# Shaping a minibinder against Soj

How does a small protein hold on to a surface where oily side chains lie among charged ones? This largely helical site on Soj, a bacterial sporulation initiation inhibitor, mixes methionine, valine, leucine and isoleucine with lysine, arginine and acidic residues. A binder has to cover the nonpolar patches while leaving the charges either water or a partner.

The Soj sequence is: MCKIIVMANQKGGVAKTSSTRNLAYSLAELGKKVLAVDFDPQTNLTISFGVAPAALQETAASLMMKLVMDEVLPEKASYILNIGKVDLLPSKKTLTVAEVNLLIERKDDCLAKLLAPLRADYDYILVDTGPSLGSLTINAFTAADEIIIPVDPELFALVGLKELTETISKIKQNLNPKVEIIGILFTKCSKRTTLYRQTSEQVRSVFGHLPIFESQIPATVQVGTANSKGLSVMELDAKSPAAAAYMNLAKEVLAYA

The starting binder, 63 residues long, is: NRVEERLARLERLLEELKASGKDRIDGGIPSIFSDFTREDLERRAAEAQRYYEEDLAEEAARR

Backbone model:
Amino acid sequence: MCKIIVMANQKGGVAKTSSTRNLAYSLAELGKKVLAVDFDPQTNLTISFGVAPAALQETAASLMMKLVMDEVLPEKASYILNIGKVDLLPSKKTLTVAEVNLLIERKDDCLAKLLAPLRADYDYILVDTGPSLGSLTINAFTAADEIIIPVDPELFALVGLKELTETISKIKQNLNPKVEIIGILFTKCSKRTTLYRQTSEQVRSVFGHLPIFESQIPATVQVGTANSKGLSVMELDAKSPAAAAYMNLAKEVLAYA
Amino acid sequence: NRVEERLARLERLLEELKASGKDRIDGGIPSIFSDFTREDLERRAAEAQRYYEEDLAEEAARR
Repeated sequence: MCKIIVMANQKGGVAKTSSTRNLAYSLAELGKKVLAVDFDPQTNLTISFGVAPAALQETAASLMMKLVMDEVLPEKASYILNIGKVDLLPSKKTLTVAEVNLLIERKDDCLAKLLAPLRADYDYILVDTGPSLGSLTINAFTAADEIIIPVDPELFALVGLKELTETISKIKQNLNPKVEIIGILFTKCSKRTTLYRQTSEQVRSVFGHLPIFESQIPATVQVGTANSKGLSVMELDAKSPAAAAYMNLAKEVLAYA
Repeated sequence: NRVEERLARLERLLEELKASGKDRIDGGIPSIFSDFTREDLERRAAEAQRYYEEDLAEEAARR
């Protein structure tokens, strides 16, 4: 059964795109058919796959505009890119046109409609979102089966997590009853454990019902280096601690039922 | 075209908000959607128009 997993945090710089890229690759290494969806106008996920957005005609931007306008979507081959072990639905900066139109037209289910026929082709669809709680994120949460919240302990704020979980709760109550937060993922963790421990204790104290993944993504320049080369961290250095951490995360995601 | 029609609708909405002195799109937005301030929406609309124009220019340059 296909699972749509949304990577979400309105706080920037929490390695959301890197985690989407590397979790997608790790699930594919475990034998799963994986689609990565770039649902951010900044196109960082698309770029992380080594794809230049300017060269693309059919992207999330064009597809969402067609859905806003109740037009027929083109064939899957025109907008799905096969890139190594992971397929990509790319983005373009013109997704901002769809964003404002989704808001004005109050359309919350266009991404769900886009992804529904793709469920038959994939075991996992991973959606990378931008750093806002606007119409694109509402569409992503409405489409989602599961949500992962990447958190950088250095950037963590309880108010931000509260805001995000309240938005998800409203989506669950009103639009998508099946959606579940399957875990908080601590990213950019240093070997100095004090800040991680303090952050974890704050989360458990205030949000005791939210699961936290056992896997923690270490702070390493290799993640950024892999991104600049269009690679997953495993493709850059399979023996790195970051590659192992993303593989362990993928195993936790697979075990979730 | 339909995209240009949608951008024109957005521009008209912004002019109406400015003329009325309202800071937000009121009343028509479900509680689930964020309310954008007029200033936020102006910024997003300008971004949307700019990226659309850049996309058209890149398309023309490829011919």

All structures here are computed, and each mutation's effect is inferred from a model's assessment of the interface, not from experiment. Each trial alters the working design, meaning the best variant so far.

## The first helix

What does R6L do, exchanging a charge for a hydrocarbon in the binder's first helix? Predicted affinity rises, and the mutation enters the working design. Arg6 lies against Soj's Asn101 and forms a salt bridge with its Glu105. Leucine gives up that bridge but keeps Asn101 and adds the target's Met65, Met69 and Val97. Covering this nonpolar patch seems worth more than the charge pair.

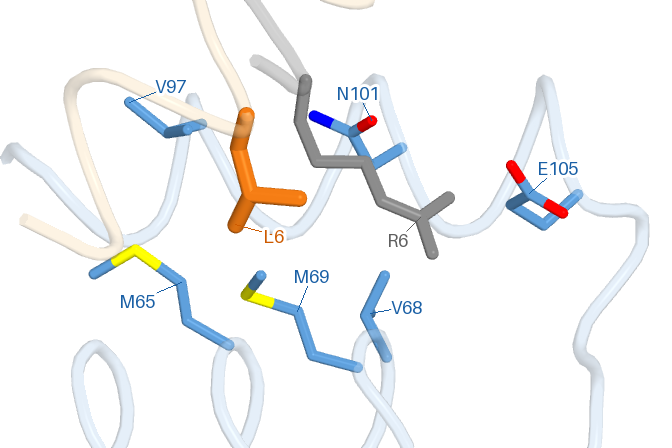
R6L beside Soj's Met65, Met69, Val97, Asn101 and Glu105, with the old side chain gray, the new one orange and target residues blue. Throughout, dashed lines are the polar contacts of just the one model drawn; a bond that most other predictions lack is treated as absent in the text.

How does V3F fare, one turn earlier? It is predicted to destabilize the complex, so valine stays. Both side chains touch Soj's Met65, but phenylalanine trades the target's Val97 for Thr94. The ring may fit poorly where the compact valine sits.

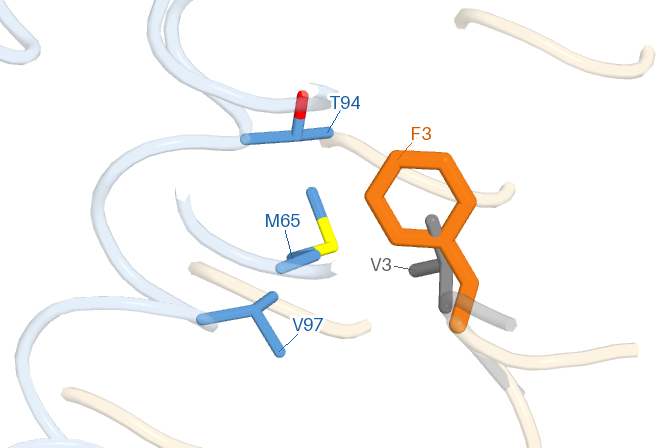
V3F with Soj's Met65, Thr94 and Val97.

What if L6A trims position 6 to a methyl group? Predicted affinity falls, and leucine remains. Alanine reaches Soj's Met65 but loses Met69, Val97 and Asn101. Taken with the arginine result, this suggests that the position needs both nonpolar character and reach.

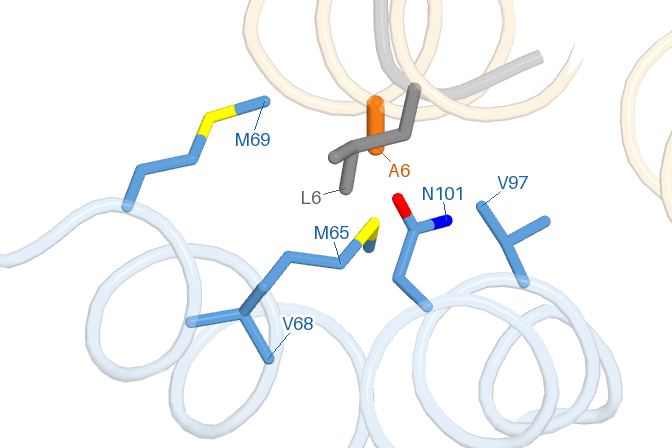
L6A with Soj's Met65, Met69, Val97 and Asn101.

## The first loop and the third helix

Does lengthening an acid in the binder's loop with D26E matter? Predicted affinity is essentially unchanged, and aspartate stays. Asp26 only grazes Soj's Arg106, whereas Glu26 and neighboring Gly27 make backbone hydrogen bonds with it. Additional contacts in a model need not add up to a better interface.

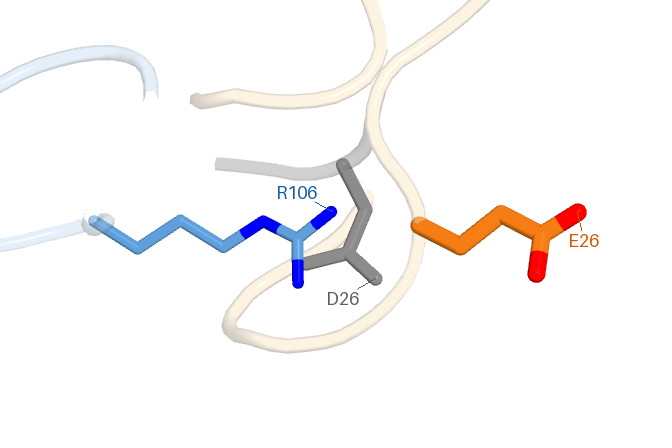
D26E near Soj's Arg106, with the old binder laid onto the new pose.

What follows from R44N in the third helix? The complex is predicted to be less stable, so arginine is retained. In the working design, Arg44 merely brushes Soj's Thr96, Glu99 and Val100, while asparagine settles against Val100. Elsewhere, a backbone hydrogen bond between binder Ser31 and target Lys170 disappears, but the local contacts offer no clear explanation.

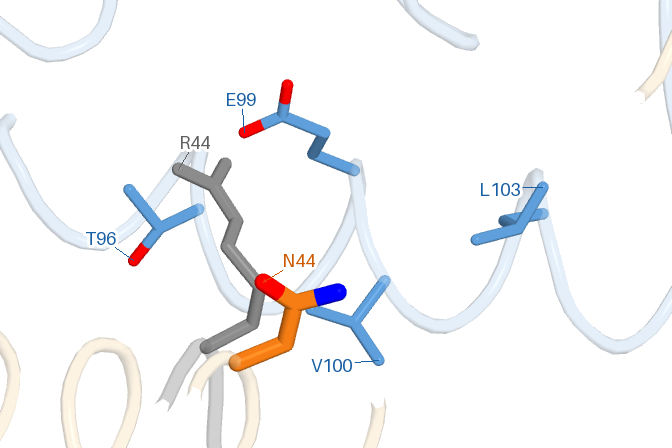
R44N with Soj's Thr96, Glu99, Val100 and Leu103.

And Y52F, which removes a hydroxyl farther along that helix? Predicted affinity drops, and tyrosine stays. Either ring makes only glancing contact with Soj's Thr94. However, binder Tyr51 loses its hydrogen bond to target Gln42, and binder Arg62 no longer rests against target Ala54, so the cost may be indirect.

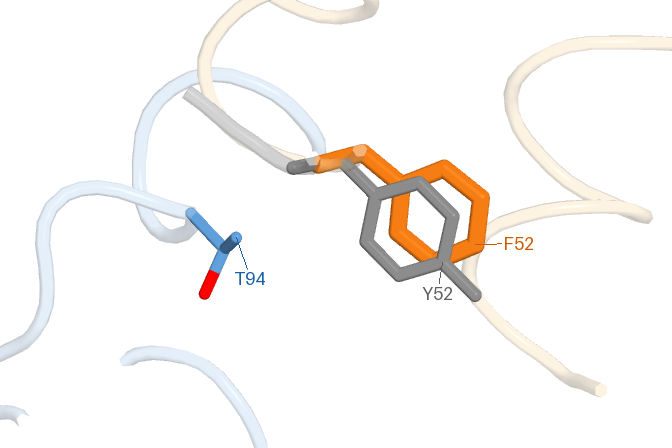
Y52F beside Soj's Thr94.

## The second helix

What happens when P30Y puts tyrosine in the second helix? The mutation is predicted to stabilize the complex and is carried forward. Proline has no steady partner on Soj. Tyrosine lies among the target's Leu102, Leu103, Arg106, Lys107, Asp108, Ser135 and Ile138, hydrogen bonding to Asn139 and the backbone of Lys107. A ring tipped with a hydroxyl plausibly suits this mixed pocket, covering nonpolar surface while satisfying polar groups. Its neighbors adjust too, with binder Ile32 replacing Ser31 in the backbone hydrogen bond to target Lys170.

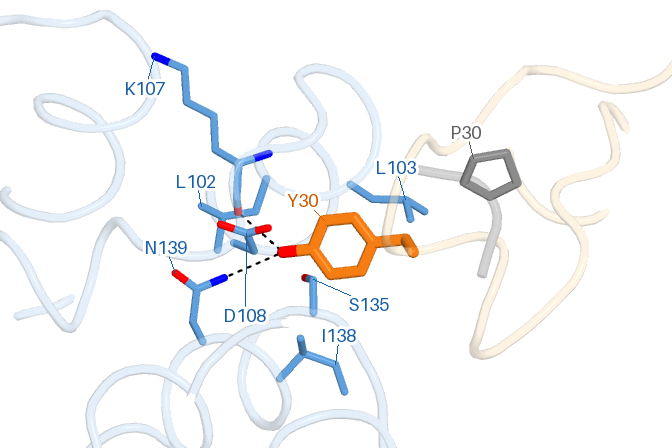
P30Y among Soj's Leu102, Leu103, Lys107, Ile138 and Asn139, with the old binder laid onto the new pose.

## Across the helices and the first loop

Can the interface tell isomers apart, as in L10I in the first helix? It appears so, for predicted affinity rises, and isoleucine joins the working design. Both residues contact Soj's Val100 and Ile104. Meanwhile, binder Leu6 gains a backbone hydrogen bond with target Asn101, and binder Asp55 loses its salt bridge to target Lys92. Branching nearer the backbone may seat the helix more snugly.

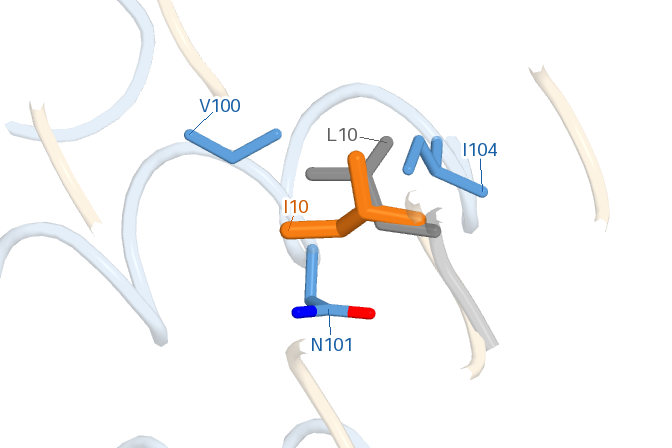
L10I with Soj's Val100, Asn101 and Ile104.

What comes of neutralizing a third-helix acid with E54Q? Predicted affinity holds level, and glutamate stays. Glu54 pairs with Soj's Lys93, while glutamine finds no lasting partner. Binder Glu58 and Glu59 also lose salt bridges, although Asp55 regains its bridge to target Lys92. These charge pairs seem able to rearrange at little net cost.

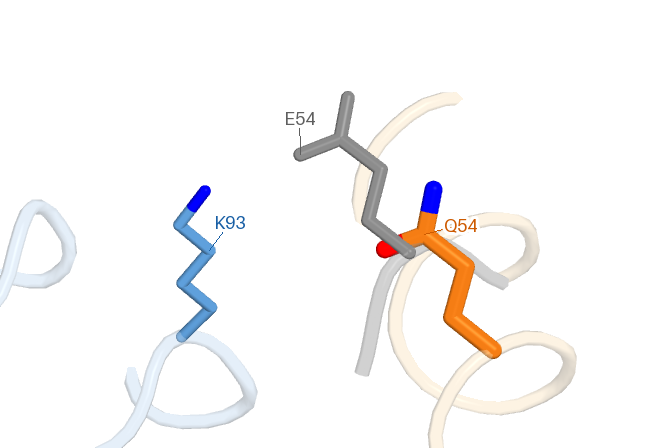
E54Q beside Soj's Lys93.

How does the second helix respond to F33L? The mutation is predicted to destabilize the complex and is set aside. Phe33 spans Soj's Ile138, Thr167, Lys170, Ile171 and Leu175, of which leucine keeps only Ile138. Though also hydrophobic, leucine probably lacks the breadth to bridge this surface.

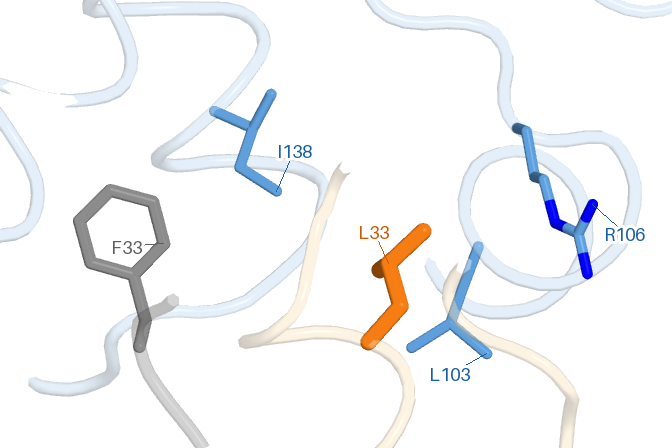
F33L with Soj's Leu103, Arg106 and Ile138, the old binder laid onto the new pose.

Suppose D26K reverses the charge in the loop? Predicted affinity falls, so aspartate remains. By now Asp26 forms a salt bridge with Soj's Arg106, and lysine replaces it with a backbone hydrogen bond. Since glutamate is tolerated in the earlier trial, a preference for negative charge beside this arginine is a reasonable inference.

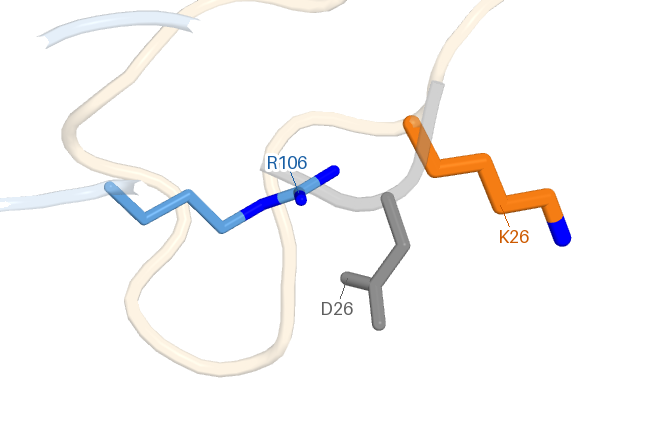
D26K beside Soj's Arg106.

What does R44H do in the third helix? Predicted stability hardly moves, and arginine is kept. Both side chains just skim Soj's Val100, and no other contacts change. Arginine is apparently not essential here, though the contacts do not show why histidine is tolerated when asparagine is not.

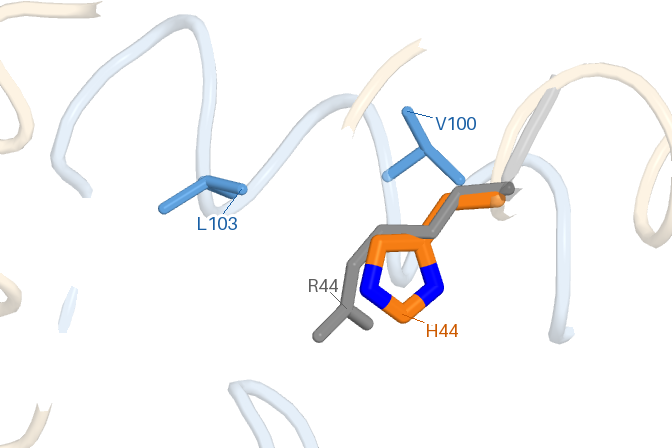
R44H with Soj's Val100 and Leu103.

## Around Soj's Ile104

What is the effect of shortening a first-helix side chain with L13A? Predicted affinity rises, and alanine is adopted. It still touches Soj's Ile104, as leucine does, while binder Ile10 gains contact with target Asn101. Less bulk may let the helix settle closer, even as some third-helix contacts are lost.

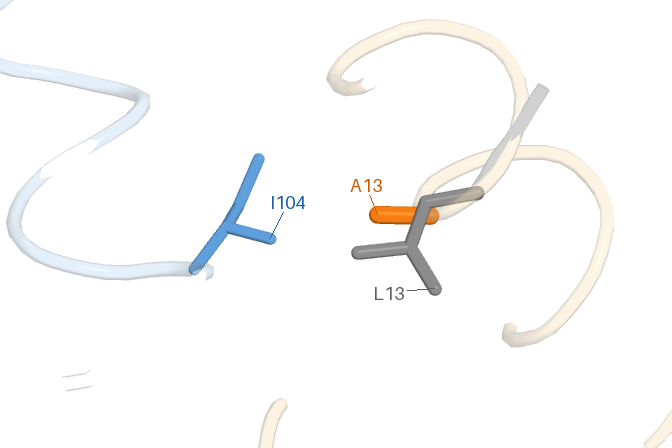
L13A beside Soj's Ile104.

One turn back, where does I10F lead? Predicted affinity falls sharply, and isoleucine stays. Phenylalanine keeps Soj's Val100 and Ile104 but loses Asn101. Farther off, binder Tyr30 parts from target Leu102 and Leu103, and binder Ile29 from target Asp108. The ring may act as a wedge, disturbing the fit of the second helix.

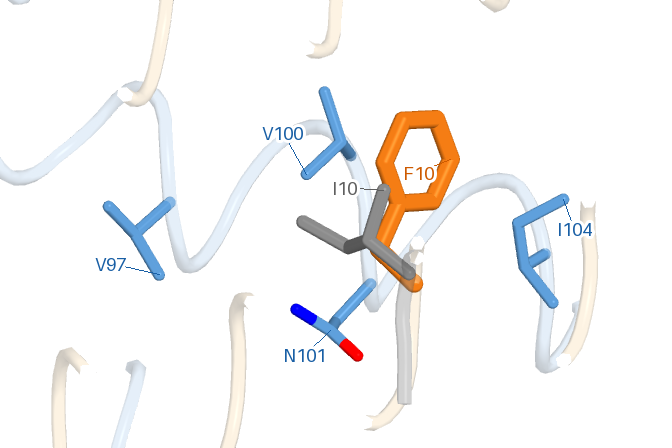
I10F with Soj's Val97, Val100, Asn101 and Ile104.

## The third helix and the amino terminus

Does Y51R, swapping a ring for a charge, shift the balance? Predicted affinity stays about the same, and tyrosine is retained. Arginine loses the hydrogen bond to Soj's Gln42 but still lies along its Lys93 and Thr96. A restored salt bridge between binder Glu54 and target Lys93 may help compensate.

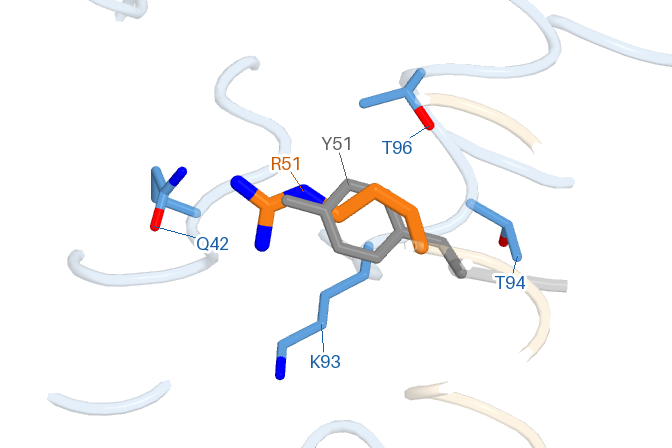
Y51R with Soj's Gln42, Lys93, Thr94 and Thr96.

What about D55E, a turn farther on? It is predicted to be neutral, so aspartate stays. Both acids touch Soj's Thr94, but glutamate exchanges the salt bridge with target Lys92 for a hydrogen bond to that threonine, apparently an even trade.

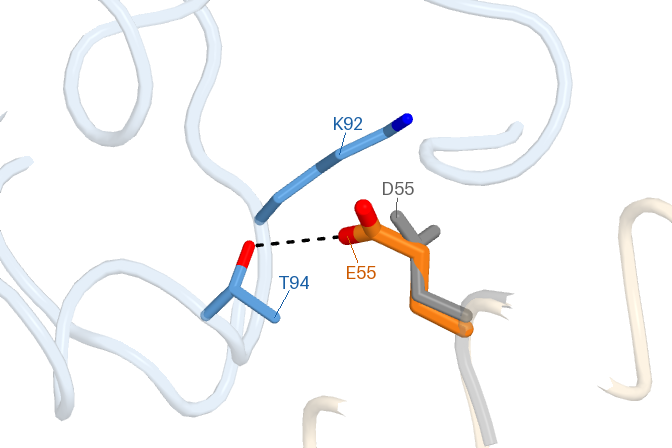
D55E with Soj's Lys92 and Thr94.

How does R2I play out at the start of the first helix? Predicted affinity shows no clear change, and arginine remains. Arg2 touches Soj's Met65, Lys66 and Met69 and pairs with Glu71, while its charge sits close to that of Lys66. Isoleucine rests against the target's Met65, Lys66 and Glu71, removing an attraction and a repulsion that may roughly cancel.

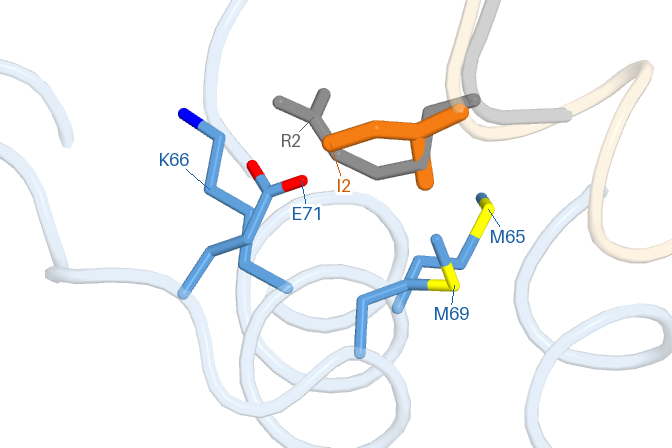
R2I with Soj's Met65, Lys66, Met69 and Glu71.

And next door, what does V3W do? It is predicted to destabilize the complex greatly, so valine is kept. Tryptophan retains Soj's Met65 and Val97 and adds Thr94, yet binder Ile10, Ile29 and Tyr30 lose contact with target Asn101, Asp108 and Leu102, respectively. As with phenylalanine, the position seems too tight for a ring.

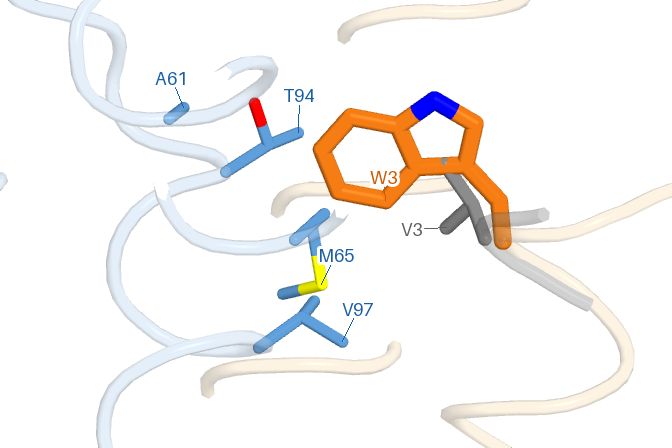
V3W with Soj's Ala61, Met65, Thr94 and Val97.

## The whole interface

The best design of the series combines R6L, P30Y, L10I and L13A. Its predicted affinity is far above that of the start, and its interface is modelled with confidence.

Its sequence is: NRVEELLARIERALEELKASGKDRIDGGIYSIFSDFTREDLERRAAEAQRYYEEDLAEEAARR

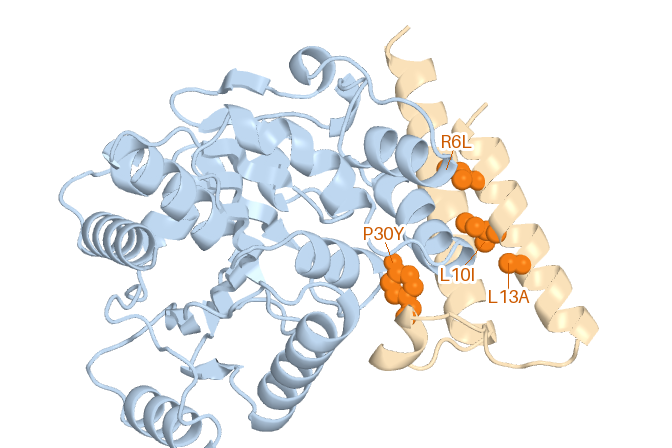
The final complex, with Soj pale blue, the binder pale orange and the side chains that differ from the start as orange spheres.

So what does Soj want from a binder? Along the first helix, the predictions favor nonpolar side chains of closely matched size. Binder Val3 and Leu6 cover the patch around target Met65 and Val97, while binder Ile10 and the small Ala13 meet target Ile104. In the second helix they favor aromatics, with Tyr30 hydrogen bonding in the pocket by target Asn139 and Phe33 reaching from target Ile138 to Leu175. An acid at binder position 26 suits target Arg106.

The models tolerate the mutations tried at binder positions 2, 51, 54 and 55, and histidine at 44. They disfavor shrinking Leu6 or Phe33, and placing lysine at 26, asparagine at 44 or phenylalanine at 52. Above all, they argue against aromatic bulk at positions 3 and 10.